The target is gas vesicle protein F (gvpF) from Haloferax mediterranei.

Target sequence: MSDNLYTYGVIEQEDIELEIDGVAGAERVYTVDYRTLSAVVSDIDTTDPERTDEDVQVHNTVLQHVLEYDGGRTVVPMSFGMAFKNGRTLKGVMRGARRALRSALNDIEGTVELGVKIITSSEGGVSHDAIRADIGDRLSELSINETENDLFSDRLVVNKSYLVARDRRDDFDAAIDTIEEEYGDELTVQYTGPWAPYNFVDIHIGADQQRGR

Starting antibody Fv, with heavy (HC) and light (LC) chains each numbered sequentially: VH: EVQLVESGGGLVKPGGSLRLSCAASGFTFSSYAMSWVRQTPEKRLEWVATISSGGSYTYFPDSVQGRFTISRDNAKNSLYLQMNSLRAEDTAVYYCARQKTYEFWSGYRAFDIWGQGTTVTVSS VL: DIVMTQTPLSLSVTPGQPASISCKSSQRLYHHYGENYLNWYLQKPGQSPQLLIYYVSNRFSGVPDRFSGSGSGTDFTLKISRVEAEDVGVYYCMQGIHLPYTFGGGTKVEIK

The predicted pose of the binder on its target:
Amino acid sequence: MSDNLYTYGVIEQEDIELEIDGVAGAERVYTVDYRTLSAVVSDIDTTDPERTDEDVQVHNTVLQHVLEYDGGRTVVPMSFGMAFKNGRTLKGVMRGARRALRSALNDIEGTVELGVKIITSSEGGVSHDAIRADIGDRLSELSINETENDLFSDRLVVNKSYLVARDRRDDFDAAIDTIEEEYGDELTVQYTGPWAPYNFVDIHIGADQQRGR
Amino acid sequence: EVQLVESGGGLVKPGGSLRLSCAASGFTFSSYAMSWVRQTPEKRLEWVATISSGGSYTYFPDSVQGRFTISRDNAKNSLYLQMNSLRAEDTAVYYCARQKTYEFWSGYRAFDIWGQGTTVTVSS
Amino acid sequence: DIVMTQTPLSLSVTPGQPASISCKSSQRLYHHYGENYLNWYLQKPGQSPQLLIYYVSNRFSGVPDRFSGSGSGTDFTLKISRVEAEDVGVYYCMQGIHLPYTFGGGTKVEIK
């Protein structure tokens, strides 16, 4: 049995054990406690896991499952590839990051992240500003916070992540449905989530503190 | 048109204090983490401070930790840098910079919009 | 701290000719999807820096396709396939994953 631990994210202290697929072929996801925090982990045979598209998807699937499992919880997600030699090393990193992790958990408590991309069928810049303003006002009122992501195409007029309270999620869903109905074939809406609020926390500390990388 | 405009630079003696401001326009300021980056007289670029979009987190390199404070007022679309106990090596052009948002789980940081800069000179 | 070392310190290039700038990190830069968190900036004379390339190889909005980035691990390269007069300035690489964020020392590109 390897002592190495692959880390997906951090939650309020809670004992969780799940028999689900994990990174690098892991078959179990569980928690390691440090004070009032728990790291969500799997066993792994290396501290430098290979980054593949498949395992990145597995990492995200584990986070999404933990986010929603057994009534849901607040999850501070970690970047792919954070693996530690043993529980002692992991707890040392959590100790060094304790204040930042606690602050992040408090900031995103009871929330999920939802992604929205709006792609127009038209090529007009002026109509883009009007659509952006209309949709922005409607969705921002239903969210706690939002971030803009890259607009990498002239047809991509909204690319935002929204921080939404769990009890407002049905209202947000309904707003998306209403937008789709009102604009019809003028827009394509790509609506994703729920995700752990990755865009609403600054999680750099694991990479700086990881032994050997 | 996205814009960042710095102000508050000037000449100050070692040990003094100075407060820089950055006015943002043309984008939803509260959606972005913001940073200060300085350029020394030798043209080296140095990251100075970052604050999260809601203001909950601040980060500094060791060279300014404990001397500089970063803050924001999202209602006024403004970013601030309070610089205390200034030293000659703090002499630089200070840029306000907008950070690209993370893609999920990447931890990635890049500065996609920069202001014009404001000059701070620390000299006796 | 991760040291970012750029070479050369300066380039003098005939218009229309290619240019290549190297950036080496003191540690490997791991990231999701096999991309490294390595950015390139251009500071034209009298201007503030502007983002050119992010995630090693992704051109920022409005950047011409004559600019390309590549590399992995510790070794990264910015190439300009045909240098134009407007490309004059100082190019900086930056790593944006490990605190503190660090920049290379810059490469000045001039036209002969």

All structures and binding effects here are computed rather than measured, and may be mistaken.

## Step 1: HC 35; LC 32, 99

The mutations are HC serine 35 to histidine, LC histidine 32 to asparagine and LC leucine 99 to arginine. The starting design has no reliable placement on gvpF, so its contacts are unknown. The variant is predicted to bind just as poorly, and the start remains the working design.

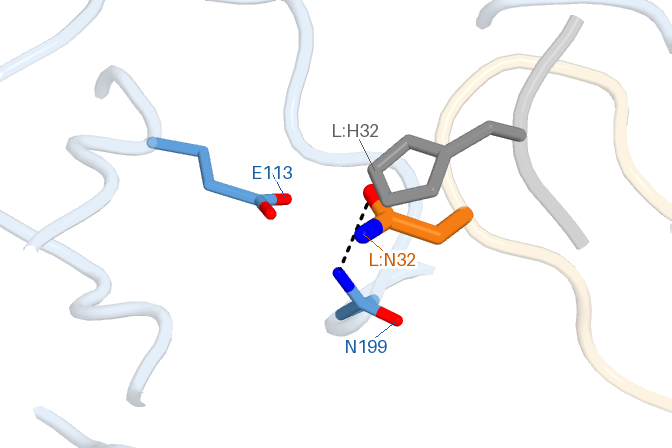
LC histidine 32 to asparagine near target Glu113 and Asn199, with the old binder overlaid on the new pose (old side chain gray, new orange, target blue). Throughout, dashed lines are the polar contacts of just the one model drawn; the description keeps to bonds found in a majority of the models.

## Step 2: LC 32, 34, 99

This step combines LC histidine 32 to serine, glycine 34 to asparagine and leucine 99 to arginine. Predicted binding stays equally poor, with no dependable contacts, and nothing is kept.

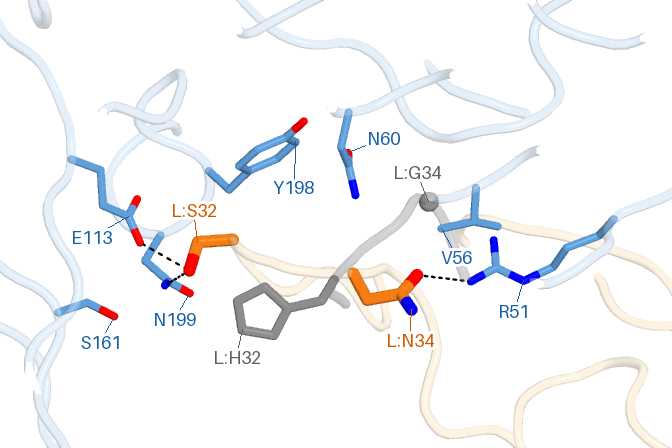
Overlay of LC histidine 32 to serine and glycine 34 to asparagine near target Arg51, Asn60 and Asn199.

## Step 3: HC 99; LC 30, 99

HC glutamine 99 to histidine joins LC tyrosine 30 to tryptophan and leucine 99 to arginine. No improvement in binding is predicted. The placement is still uncertain, and the working design stands.

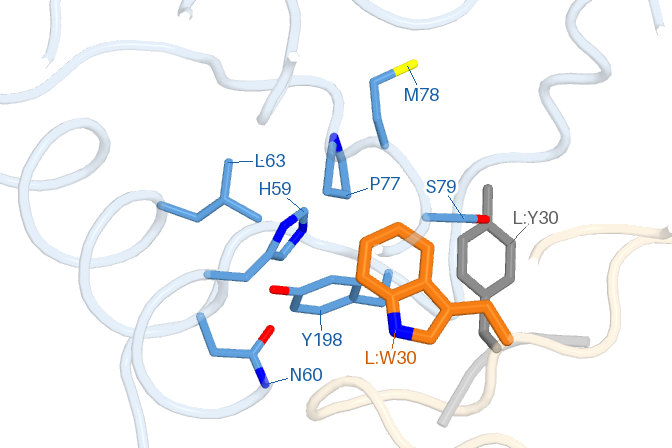
Overlay of LC tyrosine 30 to tryptophan near target Asn60, Pro77 and Tyr198.

## Step 4: HC 107

HC glycine 107 to aspartate adds a negative charge to CDR-H3. Binding is expected to remain as poor as before, again without a settled pose, and the mutation is dropped.

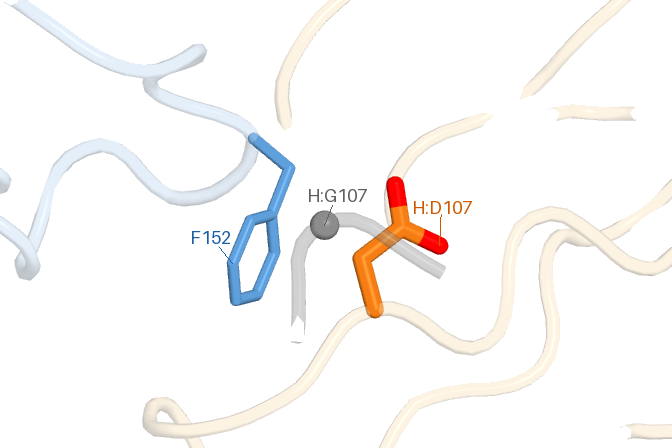
Overlay of HC glycine 107 to aspartate near target Phe152.

## Step 5: HC 99, 103; LC 32, 99

HC glutamine 99 to histidine and glutamate 103 to aspartate accompany LC histidine 32 to asparagine and leucine 99 to arginine. This variant is predicted to bind more tightly and becomes the working design.

Contacts can now be assigned. HC His99 rests against target Phe152, LC Arg99 forms a salt bridge with target Asp150, and LC Asn32 grazes target Asn199. HC Asp103, the only previously untried mutation, makes no stable contact. It may shape the loop, or the gain may need the combination.

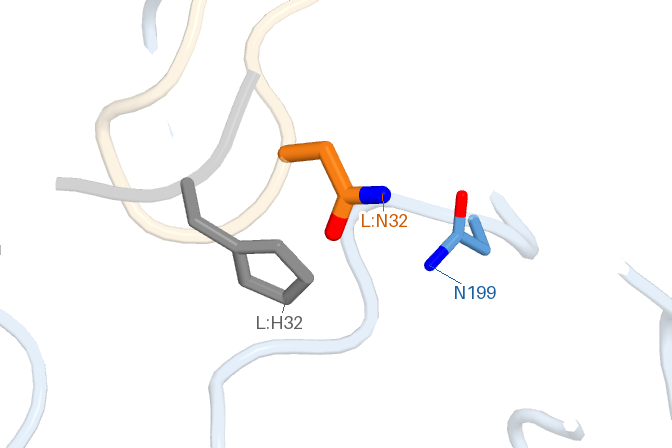
Overlay of LC histidine 32 to asparagine near target Asn199.

## Step 6: HC 31, 100, 107; LC 58, 97

The mutations are HC serine 31 to lysine, lysine 100 to threonine and glycine 107 to aspartate, with LC asparagine 58 to lysine and isoleucine 97 to threonine. Of the old residues, only LC Asn58 reaches the target, brushing its Asp53.

Much tighter binding is predicted, and all five are kept. LC Lys58 in CDR-L2 forms a salt bridge with target Asp53, and HC Asp107 lies against target Phe152. A long, positive side chain suits the acidic partner, and both contacts plausibly help, though neither is tested separately here.

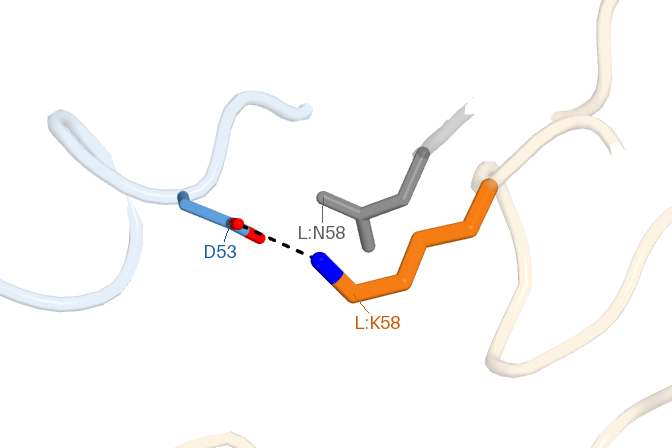
LC asparagine 58 to lysine with target Asp53.

## Step 7: HC 101, 106

HC threonine 101 to glutamate and serine 106 to lysine replace CDR-H3 residues with no consistent target contact. Predicted binding is about unchanged, and neither is kept. HC Lys106 pairs with target Asp53, but HC Trp105 loses target Lys117 and Ile119, which may cancel the benefit.

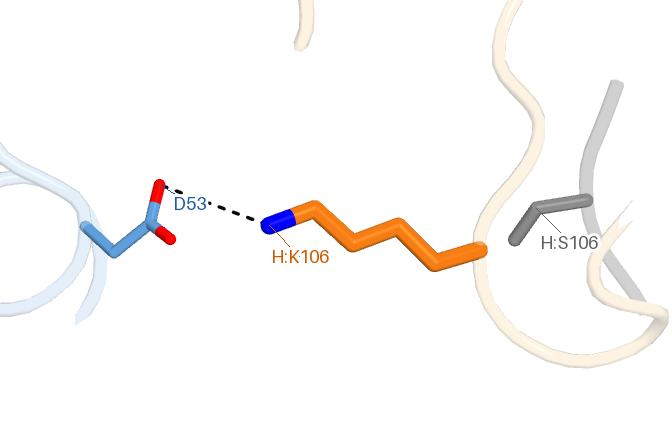
HC serine 106 to lysine with target Asp53.

## Step 8: HC 50, 55; LC 28, 32

HC threonine 50 to tyrosine and glycine 55 to asparagine come with LC arginine 28 to tryptophan and asparagine 32 to isoleucine. In CDR-H2, Thr50 sits against target Phe152 and the Gly55 backbone hydrogen-bonds to target Asp154. LC Arg28 skims several target residues, including Val201, and LC Asn32 skims target Ser161 and Asn199.

The variant is predicted to bind far more weakly and is discarded. It has no reliable pose. Larger side chains may crowd the close fit of CDR-H2, but any of the four mutations could be responsible.

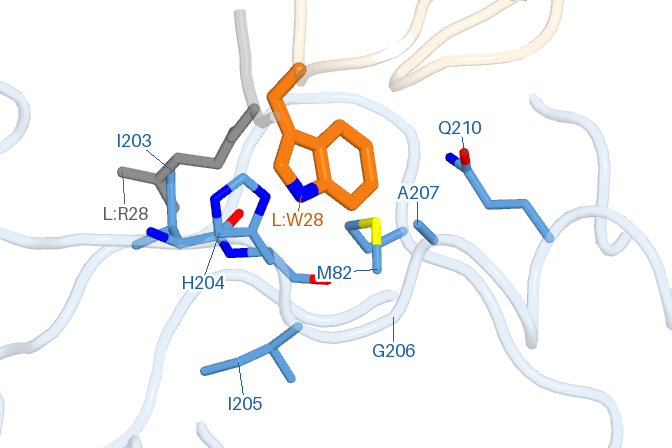
LC arginine 28 to tryptophan near target Met82, Ile203 and His204.

## Step 9: HC 101, 108, 113; LC 60

HC threonine 101 to tyrosine, tyrosine 108 to histidine and isoleucine 113 to valine are combined with LC phenylalanine 60 to alanine. None of the old residues holds a target contact.

The result is predicted to bind more tightly, so all four carry forward. HC His108 meets target Phe152 and HC Asp107 gains a hydrogen bond to target Asn159, while LC Y33's packing against target Tyr198 is lost. The smaller histidine ring may let CDR-H3 settle closer.

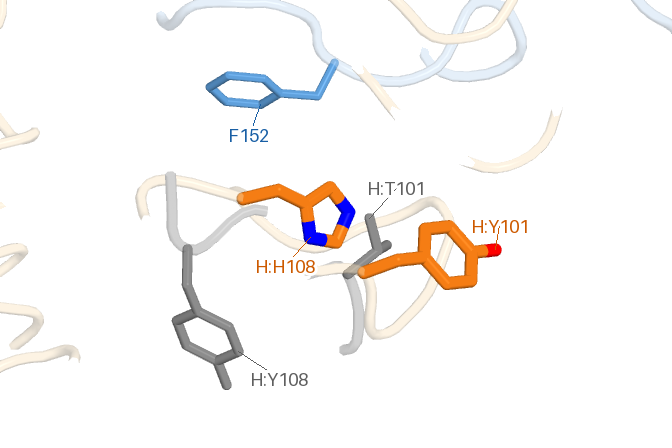
HC tyrosine 108 to histidine and threonine 101 to tyrosine with target Phe152.

## Step 10: HC 35, 106; LC 32, 34, 36

HC serine 35 to histidine and serine 106 to lysine join LC asparagine 32 to serine, glycine 34 to asparagine and asparagine 36 to aspartate. HC Ser35 has no stable contact, and HC Ser106 grazes target Phe152. LC Asn32 brushes target Asn149 and Asn199. The LC Gly34 backbone hydrogen-bonds to target Arg51, which LC Asn36 just reaches.

Tighter binding is predicted, and this becomes the working design. LC Asn34 keeps the backbone bond and adds hydrogen bonds to target His59, Asn60 and the Phe80 backbone. LC Ser32 hydrogen-bonds to target Asn199, and HC His35 lightly touches target Phe152. Salt bridges link LC Asp36 to target Arg51 and HC Lys106 to target Asp53. The richer polar network probably outweighs the contacts that HC Trp105 again loses.

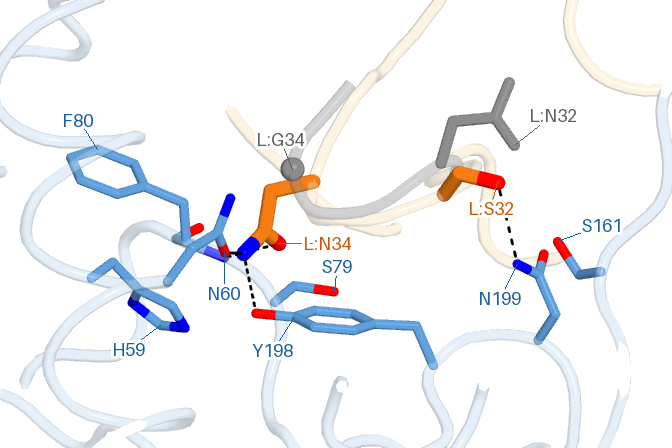
LC glycine 34 to asparagine and asparagine 32 to serine with target His59, Asn60, Phe80 and Asn199.

## Step 11: HC 65; LC 55

HC glutamine 65 to lysine alters a framework residue without target contacts, and LC tyrosine 55 to tryptophan alters one that brushes target Asp53. Predicted affinity holds about level, and neither is adopted. LC Trp55 only grazes target Arg51, suggesting a peripheral position.

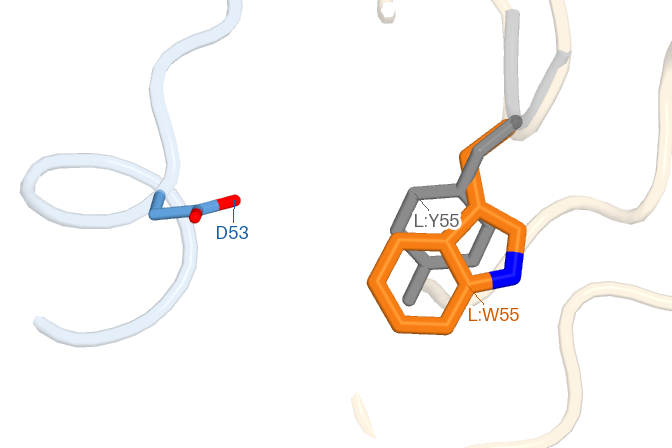
LC tyrosine 55 to tryptophan near target Asp53.

## Step 12: HC 101; LC 60

HC tyrosine 101 to histidine is paired with the reversion LC alanine 60 to phenylalanine. Neither old residue engages the target. The variant is predicted to bind about as tightly, and the working design stays. The new residues also lack contacts, hinting that the gain in step 9 owes more to HC His108 or Val113.

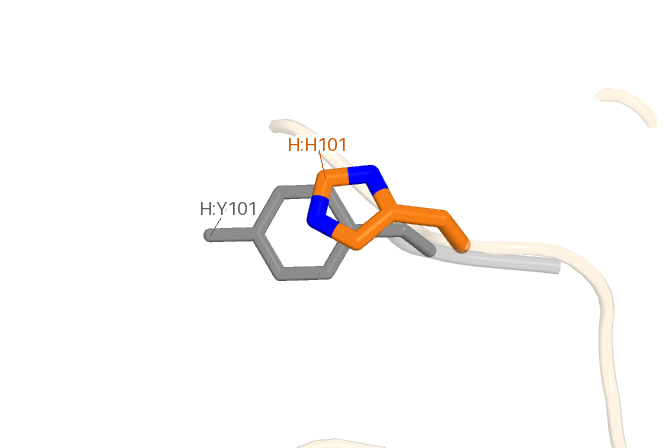
HC tyrosine 101 to histidine, with no target residue close enough to draw.

## Step 13: HC 33, 103

The mutations are HC alanine 33 to serine and aspartate 103 to glutamate. Ala33 in CDR-H1 lies against target Phe152, while HC Asp103 has no lasting contact.

Binding is predicted to be far weaker, and both are rejected. HC Ser33 hydrogen-bonds to the backbone of target Phe152, but HC Thr50, Ser52 and Ser53 lose contacts with that residue. The hydroxyl may disturb a snug fit around the ring. Alternatively, HC Glu103, present in every poor design before step 5, may alter the loop without touching the target.

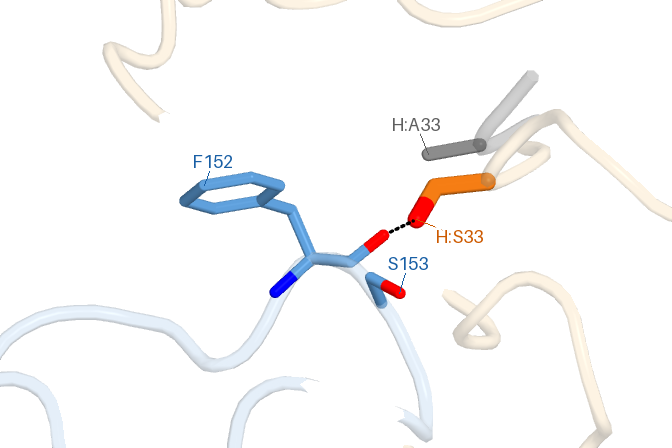
HC alanine 33 to serine with target Phe152 and Ser153.

## Step 14: LC 28

LC arginine 28 to histidine replaces a side chain that hydrogen-bonds to the backbone of target Val201. The variant is predicted to bind more weakly and is set aside.

The pose shifts, and LC His28 settles against target Ser79 and Gly206. LC Ser32 and Tyr33 lose hydrogen bonds to target Asn199, Asn60 and Trp195. Arginine's longer reach may help position CDR-L1.

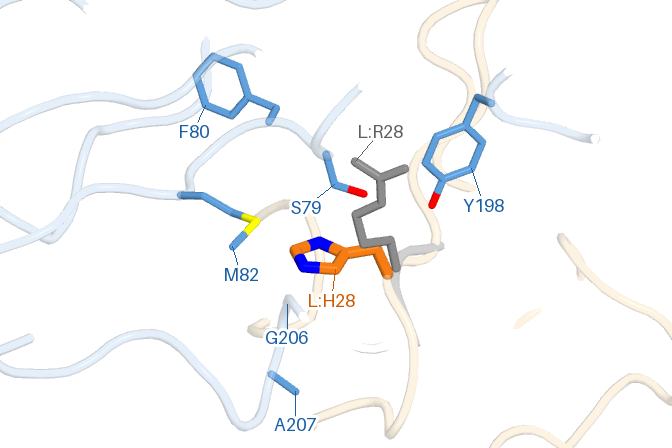
Overlay of LC arginine 28 to histidine near target Ser79, Phe80 and Gly206.

## Step 15: LC 28, 55

LC arginine 28 to histidine now comes with LC tyrosine 55 to tryptophan. The old residues bond to target Val201 and brush target Asp53, respectively. Predicted binding roughly matches that of the working design, which is retained.

The same three CDR-L1 hydrogen bonds disappear, but LC His28 now hydrogen-bonds to target Ile203 and His204, which may compensate. LC Trp55 merely skims target Arg51, so its contacts do not explain the difference from step 14.

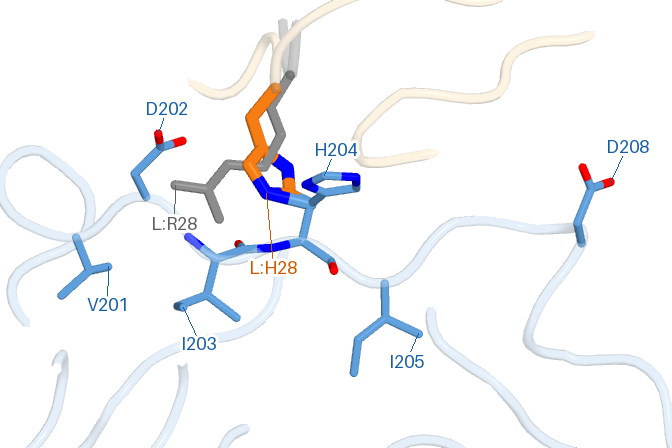
LC arginine 28 to histidine with target Val201, Ile203 and His204.

## Final design

The best design comes from step 10, building on steps 5, 6 and 9. It has a confidently modelled interface and is predicted to bind far more tightly than the start.

Final sequence: VH: EVQLVESGGGLVKPGGSLRLSCAASGFTFSKYAMHWVRQTPEKRLEWVATISSGGSYTYFPDSVQGRFTISRDNAKNSLYLQMNSLRAEDTAVYYCARHTYYDFWKDHRAFDVWGQGTTVTVSS VL: DIVMTQTPLSLSVTPGQPASISCKSSQRLYHSYNEDYLNWYLQKPGQSPQLLIYYVSKRASGVPDRFSGSGSGTDFTLKISRVEAEDVGVYYCMQGTHRPYTFGGGTKVEIK

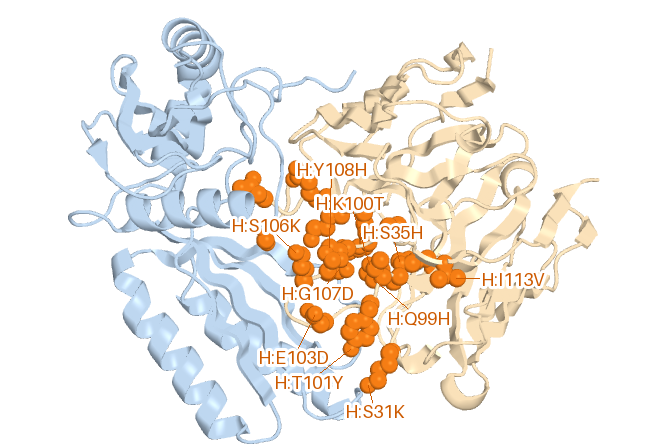
The final complex, with the target pale blue, the binder pale orange and side chains that differ from the start as orange spheres.

## What gvpF wants from a binder

The predictions favor a close enclosure of target Phe152, built from small side chains at HC 33, 50 and 52 together with HC His99, Asp107 and Arg109. Beside it, the serines and glycines at HC 52 to 56 hydrogen-bond to target Asp154.

They also favor complementary charges: LC Arg99 and HC Arg109 for target Asp150, LC Lys58 and HC Lys106 for target Asp53, and LC Asp36 for target Arg51. In CDR-L1, they favor hydrogen-bonding side chains, namely Arg28, Ser32, Tyr33 and Asn34. The gains all come from combinations, and an added salt bridge does not always improve predicted binding.

The predictions argue against histidine at LC 28 on its own. On the less specific evidence of grouped mutations, they also discourage added bulk at HC 50 and 55, hydrophobic residues at LC 28 and 32, and serine at HC 33 together with glutamate at HC 103.